# Reshaping a nanobody against a T9SS sorting domain

The nanobody covers a patch of strands and adjoining loops on a bacterial T9SS type A sorting domain-containing protein, where hydrophobic side chains lie among serines and lysines. Every structure here is computed rather than measured, as is every verdict on whether binding rises, falls or holds.

Target: MTYQFVPYACDSTWMITSTREIDKEKVKIYPNPTNEMVHIDGINTDVEYQLYSLSSQIIKQGTTTNKAIDLENAGFFILKVKVDGKWIIKSVVKIE

Starting nanobody: QVQLQESGGGLVQPGGSLRLSCAASGRISSHNPMSWFRQAPGKEREFVAVADSGYGITFYADSVQGRFTVSRDDAKNTVYLQMNSLKPEDTAVYYCAIVDFESEEDFSHYWGQGTQVTVSS

Predicted complex (target, then binder):
Amino acid sequence: MTYQFVPYACDSTWMITSTREIDKEKVKIYPNPTNEMVHIDGINTDVEYQLYSLSSQIIKQGTTTNKAIDLENAGFFILKVKVDGKWIIKSVVKIE
Amino acid sequence: QVQLQESGGGLVQPGGSLRLSCAASGRISSHNPMSWFRQAPGKEREFVAVADSGYGITFYADSVQGRFTVSRDDAKNTVYLQMNSLKPEDTAVYYCAIVDFESEEDFSHYWGQGTQVTVSS
Repeated sequence: MTYQFVPYACDSTWMITSTREIDKEKVKIYPNPTNEMVHIDGINTDVEYQLYSLSSQIIKQGTTTNKAIDLENAGFFILKVKVDGKWIIKSVVKIE
Repeated sequence: QVQLQESGGGLVQPGGSLRLSCAASGRISSHNPMSWFRQAPGKEREFVAVADSGYGITFYADSVQGRFTVSRDDAKNTVYLQMNSLKPEDTAVYYCAIVDFESEEDFSHYWGQGTQVTVSS
């Protein structure tokens, strides 16, 4: 006779249906490179983002509009987007 | 934790060429950007070039576009900078850097110690 596992349950507000299993592969940034804006596929609503230079300086941050971000200037950037409570990090490039 | 070691610097005449190498130790991904920066005496460090092998993306500062080529050998965790048509203005300490996406929530920056490039007759 094997024993049974009891599911983790802390209180009535914690549920197995949490979104912690989001697949990073499903979140795509395109076009990359871009000559205008980058768009985020794999999200249902606009999300928080942070845009960094290669030297780790924050360039801008906010919430996307129409699931897109204006990079403003040509360059190579690090983009963090917050999806279902977790940050996802991507390289993005804007060309002229 | 990543450690970076640059090599290949030296003295070269204007119009000459050098190839810099930067070997990384530790775990890195083809999606971790590896980049070159440089710092001339009395100036701030400036971006030179970057490569991201996962997307096949390279990007260059305007001052080096067409003269410098960045490339990676991911099997050796090494990034290269081929510098052609060198000018006295390219004289600087060249630094290798990597952005490590180790965590889902954040990233880290690592820098090498630098290699001197001097372009002079």

Numbering runs sequentially along each chain, not by an antibody scheme. Mutated residues belong to the binder, and the residues they touch belong to the target. Each design is built on and compared with the reference, the best sequence so far. Mutations come in groups, so explanations are inferences.

## P33->L/H109->Q

Problem: P33 in CDR1 rests on F76. H109 in CDR3 lies against L54, S55 and S56, hydrogen bonding to S56 and the L54 backbone. What do leucine and glutamine do here?

Solution: Predicted affinity increases, and this design becomes the reference. L33 reaches I78 as well as F76, while Q109 keeps both hydrogen bonds. Wider hydrophobic coverage may outweigh the contacts that binder D52 and I57 lose.

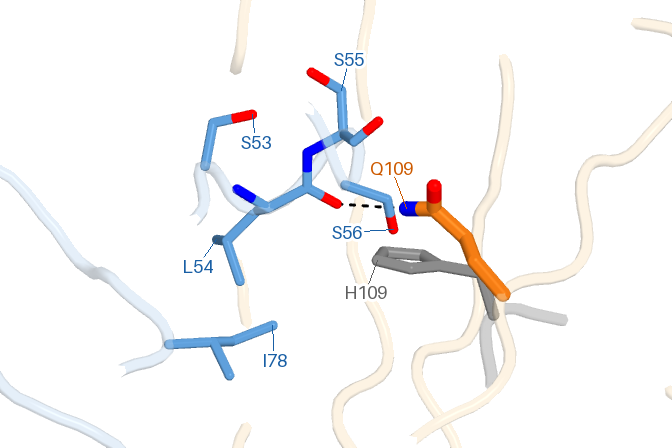
H109->Q beside target L54, S55 and S56, with the old side chain gray, the new one orange and target residues blue. In every panel, a dashed line is a polar contact in that particular model; the description keeps to bonds found in a majority of the models.

## L33->V/F107->G

Problem: L33 covers F76 and I78, and F107 in CDR3 sits against Y52 and I78. How do smaller residues fare?

Solution: Computed binding goes down sharply. The pose shifts, V33 reaches only F76, and G107 offers just a backbone hydrogen bond to S56. Uncovering I78 from both sides is a likely cost.

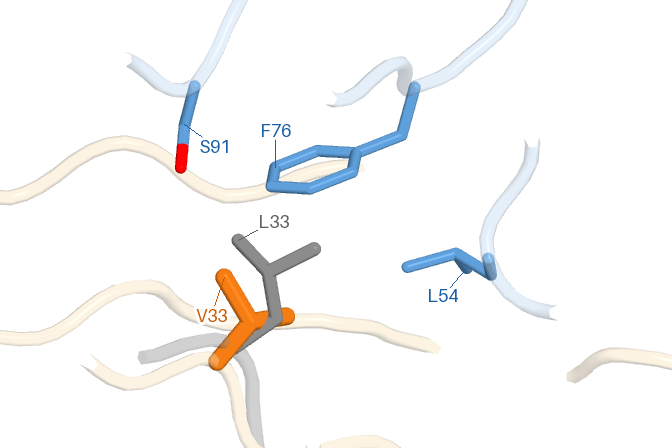
L33->V near target L54, F76 and S91, with the old binder overlaid on the new pose.

## F59->G/E104->M

Problem: F59 in CDR2 spans G75, F76 and V93, while E104 in CDR3 forms a salt bridge with K24. What follows from glycine and methionine?

Solution: The predicted loss is large. G59 hardly reaches F76. M104 lies against K24 and makes a backbone hydrogen bond with I89, which apparently cannot compensate for the missing ring and charge pair.

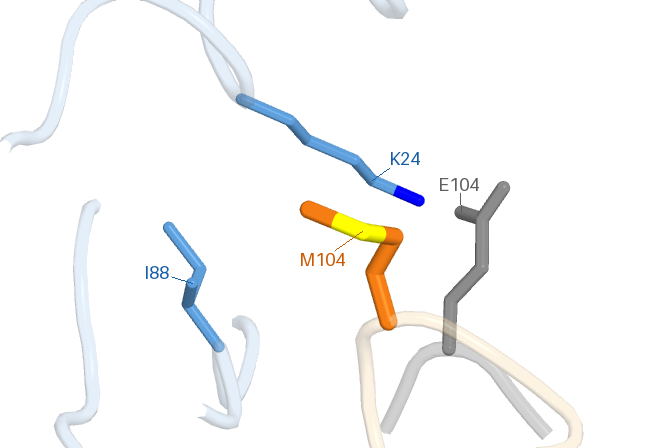
E104->M near target K24 and I88.

## E104->D/Q109->T

Problem: E104 pairs with K24, and Q109 touches S55 and hydrogen bonds to L54 and S56. Does shortening both matter?

Solution: Predicted affinity is about the same, and the reference stays. D104 keeps the salt bridge, though near the like-charged E21, and T109 keeps the S56 bond. The retained polar contacts seem sufficient.

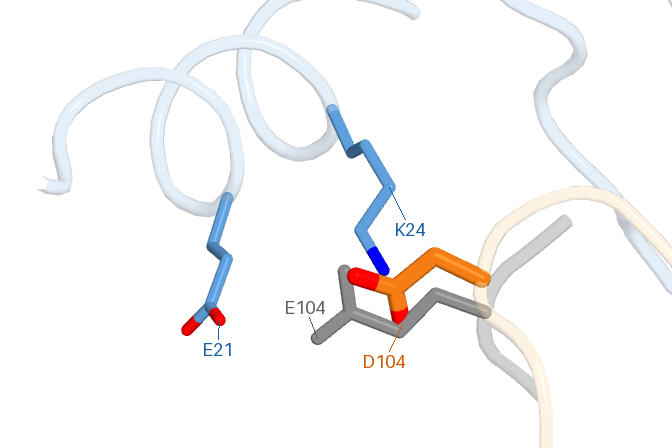
E104->D near target E21 and K24.

## I57->L/F107->I

Problem: I57 in CDR2 only grazes F76, while F107 contacts Y52 and I78. What happens with leucine and isoleucine?

Solution: The design comes out far behind in the prediction. L57 settles onto F76 and V93, but I107 trades I78 for K80, and binder D106 loses its salt bridge to K80. Isoleucine probably replaces the broad aromatic face poorly.

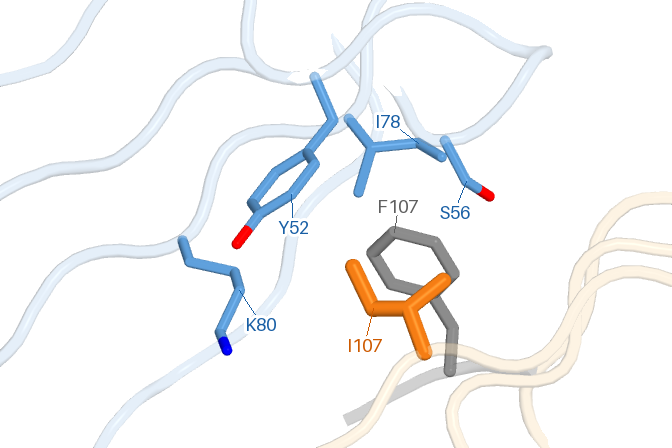
F107->I among target Y52, S56, I78 and K80.

## V99->Y/D106->N

Problem: In CDR3, V99 touches I78 and D106 pairs with K80. How do a larger residue and a neutral amide fare?

Solution: Computed binding goes down. Y99 contacts L54 and I78 and hydrogen bonds to the L54 backbone, while N106 loses the salt bridge. Binder F37 and Q109 no longer lie against S55, so the tyrosine may be crowding its neighbors.

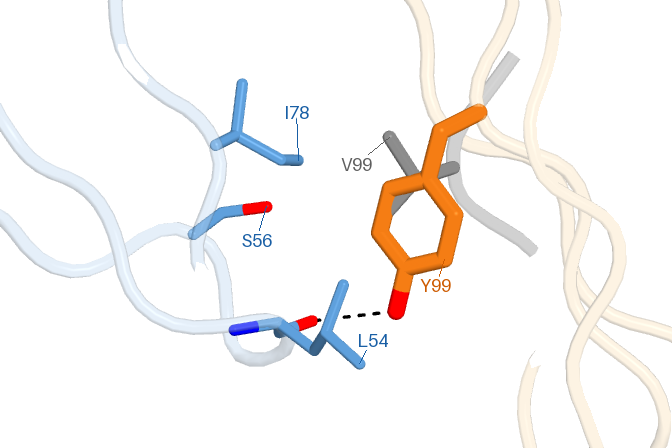
V99->Y near target L54, S56 and I78.

## I57->R/F101->L

Problem: I57 makes little contact with F76, and F101 in CDR3 rests on I78 and I89. What do arginine and leucine bring?

Solution: A predicted gain makes this the new reference. R57 lies on V93 and hydrogen bonds to N32 and to the side chain and backbone of S91, whereas L101 makes only light contacts. Arginine's reach and multiple donors plausibly suit this polar edge.

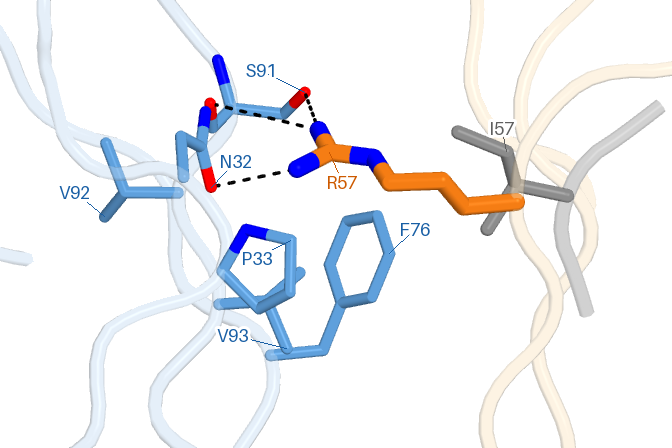
I57->R near target N32, S91 and V93.

## F59->Q/D106->G

Problem: F59 covers G75, F76 and V93, and D106 pairs with K80. Can glutamine and glycine stand in?

Solution: Predicted affinity decreases. Q59 stays on G75 and F76 and adds a hydrogen bond to the F76 backbone, but leaves V93. G106 gives up the salt bridge and may loosen the loop. The added bond seems not to repay these changes.

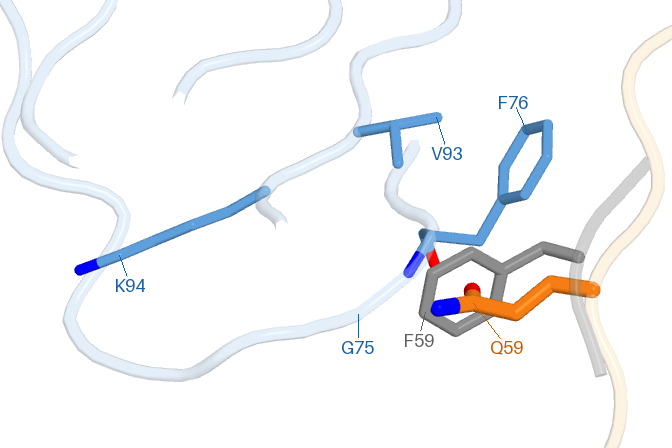
F59->Q near target G75, F76 and V93.

## R57->I/D106->Y

Problem: R57 bonds to N32 and S91 and touches V93, while D106 pairs with K80. What if isoleucine returns alongside a tyrosine?

Solution: Computed binding falls steeply. I57 merely brushes F76 and V93, and Y106 brushes I89. Both positions probably surrender polar interactions with little packing in return.

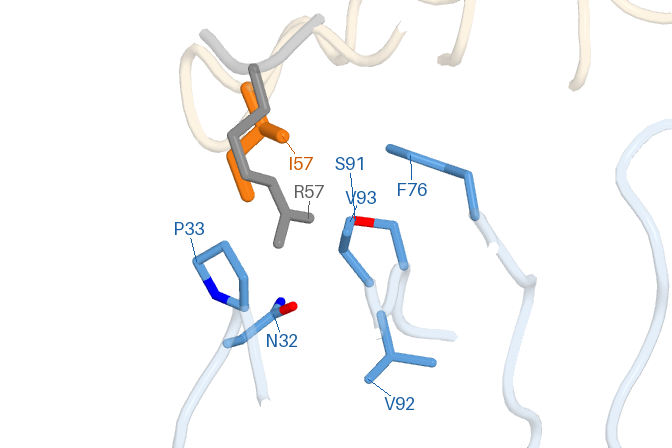
R57->I near target N32, F76, S91 and V93.

## D52->Y/E105->F

Problem: D52 in CDR2 touches F76 and hydrogen bonds to S91. E105 in CDR3 touches K86 and bonds to the W87 backbone. How do two aromatic rings fare?

Solution: The result is a large predicted loss. Binder Y52 scarcely meets S91, and F105 finds no lasting partner. Binder R57 also loses V93 and a bond to S91, suggesting that the added bulk disturbs this polar network.

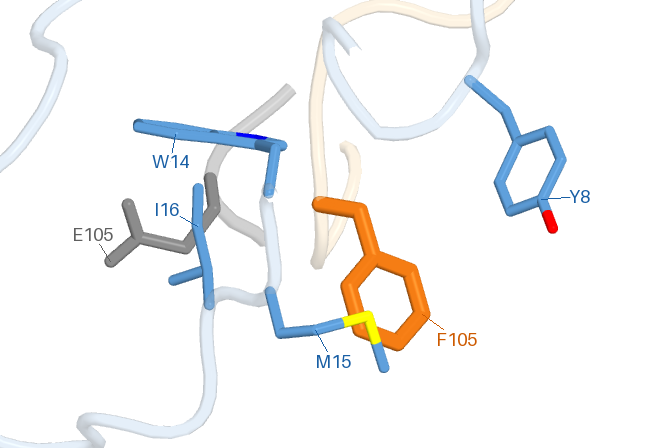
E105->F with target Y8, W14, M15 and I16, the old binder overlaid on the new pose.

## L101->I/E102->A/F107->I

Problem: L101 lightly touches K24, I78, I89 and S91, and E102 pairs with K24. F107 now contacts Y52, S56, I78, K80 and I89. What does this trio of CDR3 mutations do?

Solution: It comes out behind in the prediction. I101 rests on I89, and I107 keeps every partner except S56. A102 loses its salt bridge, as does binder D106, so lost charge pairs and the missing ring may both contribute.

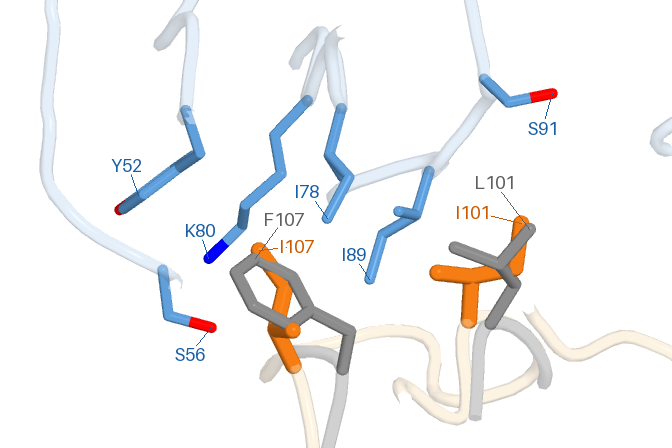
F107->I and L101->I among target Y52, I78, K80 and I89.

## V99->T/S103->T/F107->Y

Problem: V99 touches I78, S103 grazes I89, and F107 fills the site between Y52 and I89. What do two threonines and a tyrosine change?

Solution: Computed binding holds roughly level, leaving the reference in place. Y107 keeps the ring's contacts and adds a hydrogen bond to S56. T99 touches the target only lightly, and T103 has no steady partner. Keeping an aromatic ring probably preserves the fit.

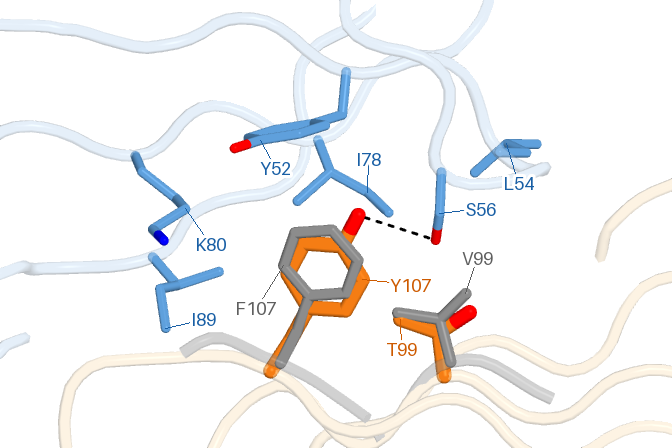
F107->Y and V99->T among target Y52, L54, S56, I78 and I89.

## D52->E/V99->I/D106->E

Problem: D52 contacts F76 and S91, V99 touches I78, and D106 pairs with K80. What if each grows by one carbon?

Solution: The design comes out ahead in the prediction and becomes the reference. E52 keeps both partners, I99 spans L54 and I78, and binder L33 and L101 close onto I78. Fuller hydrophobic packing is the likely benefit. E106 loses the K80 salt bridge, so that pair appears dispensable here.

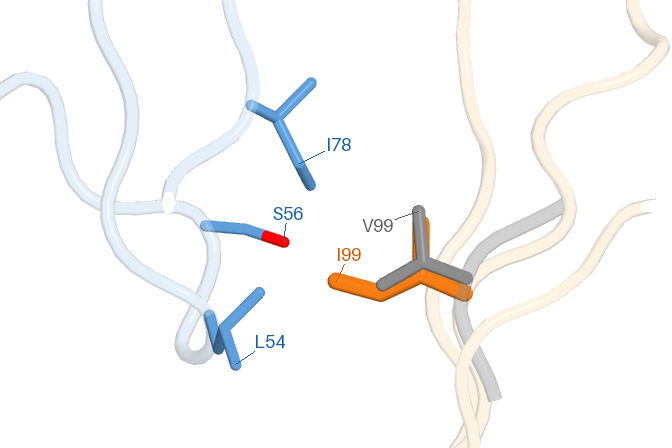
V99->I near target L54, S56 and I78.

## V50->L/F107->L

Problem: V50 in CDR2 lies against L54 and F76, while F107 still reaches from Y52 to K80 and I89. Will leucine serve at both?

Solution: Predicted affinity decreases greatly. L50 keeps its partners, and L107 loses only K80. However, binder E52, F59 and I99 let go of F76, V93 and L54, respectively, hinting that the leucines have the wrong shape for the surrounding packing.

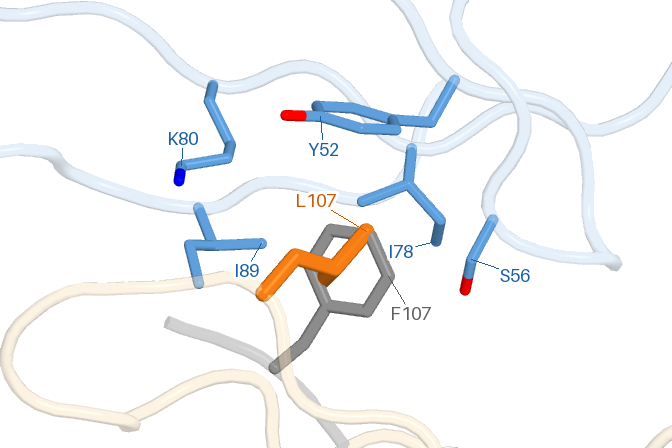
F107->L among target Y52, S56, I78, K80 and I89.

## V50->S/R57->K/F59->W

Problem: V50 touches L54 and F76, R57 bonds to N32 and S91, and F59 covers G75, F76 and V93. How does this reworked CDR2 fare?

Solution: Computed binding drops a long way. S50 loses L54 and W59 loses V93. K57 touches F76 and V93 and bonds to S91, but misses N32 and the S91 backbone. Thinner packing and a reduced polar network are both plausible causes.

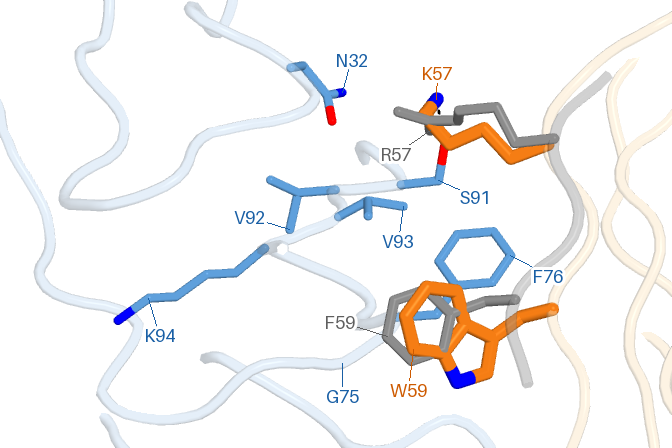
R57->K and F59->W near target N32, G75, F76, S91 and V93.

## F59->L/F107->P

Problem: F59 covers the patch around F76, and F107 the one around I78. Can leucine and proline replace them?

Solution: The prediction puts this design far behind. L59 keeps G75 and F76 but loses V93, and P107 makes no persistent contact. Proline likely leaves the aromatic site empty and may also distort CDR3.

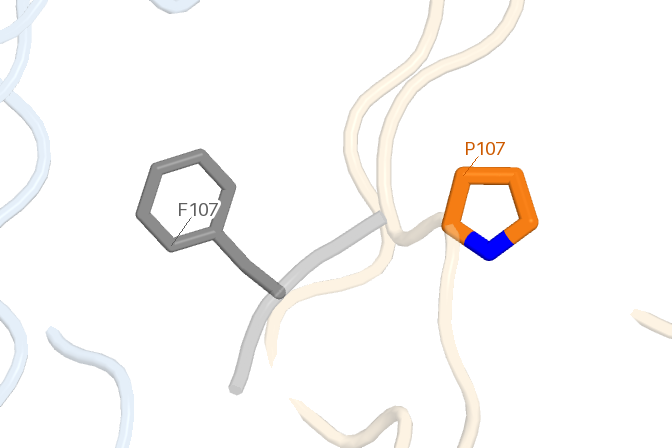
F107->P, with the old binder overlaid on the new pose and no target residue close enough to draw.

## R57->D/L101->Y

Problem: R57 bonds to N32 and S91, and L101 rests on I78. What comes of a charge reversal and a new ring?

Solution: Predicted affinity decreases. Y101 contacts I78 and I89 and hydrogen bonds to S91, but D57 only skims F76 and V93. Aspartate is short and lacks arginine's donors, which may outweigh what tyrosine adds.

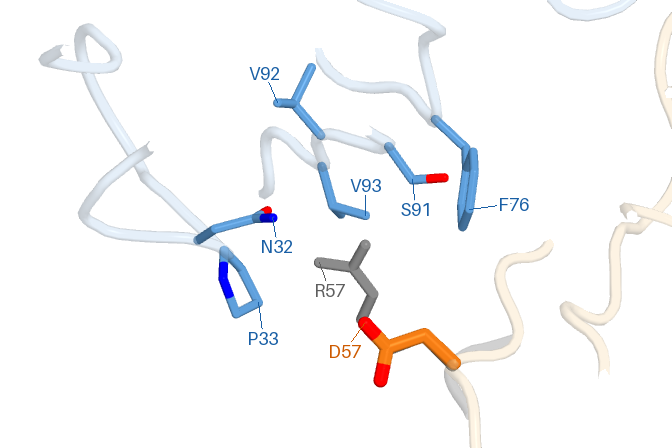
R57->D near target N32, F76, S91 and V93.

## What this target wants from a binder

The best design carries P33->L/D52->E/I57->R/V99->I/F101->L/D106->E/H109->Q. It comes out far ahead of the start in the prediction, with a confidently modelled interface.

Best design: QVQLQESGGGLVQPGGSLRLSCAASGRISSHNLMSWFRQAPGKEREFVAVAESGYGRTFYADSVQGRFTVSRDDAKNTVYLQMNSLKPEDTAVYYCAIIDLESEEEFSQYWGQGTQVTVSS

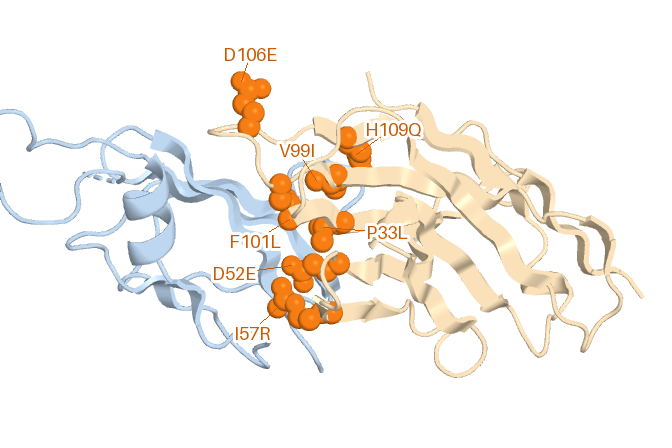
The whole final complex, with the target pale blue, the binder pale orange and side chains that differ from the start as orange spheres.

The predictions favor close hydrophobic coverage of target L54, F76 and I78, supplied by binder L33, V50, I99 and L101, with framework F37 and F47 also on L54. Two binder rings appear central. Position 107 suits phenylalanine or tyrosine against target Y52, I78, K80 and I89. Position 59 suits phenylalanine, the only residue tried there that reaches target V93.

At the edges, the predictions favor binder R57 for target N32 and S91, an acidic residue at binder 52 for S91, and a polar residue such as glutamine at binder 109 for target S56. Acidic residues at binder 104 and 106 also fare well, although the salt bridge from 106 is not required.

They disfavor removing the ring at binder 107, replacing F59, R57 or V50, and placing bulky aromatics at binder 52, 99, 105 or 106. Because no mutation is tested alone, these preferences describe patterns across designs rather than proven single-residue effects.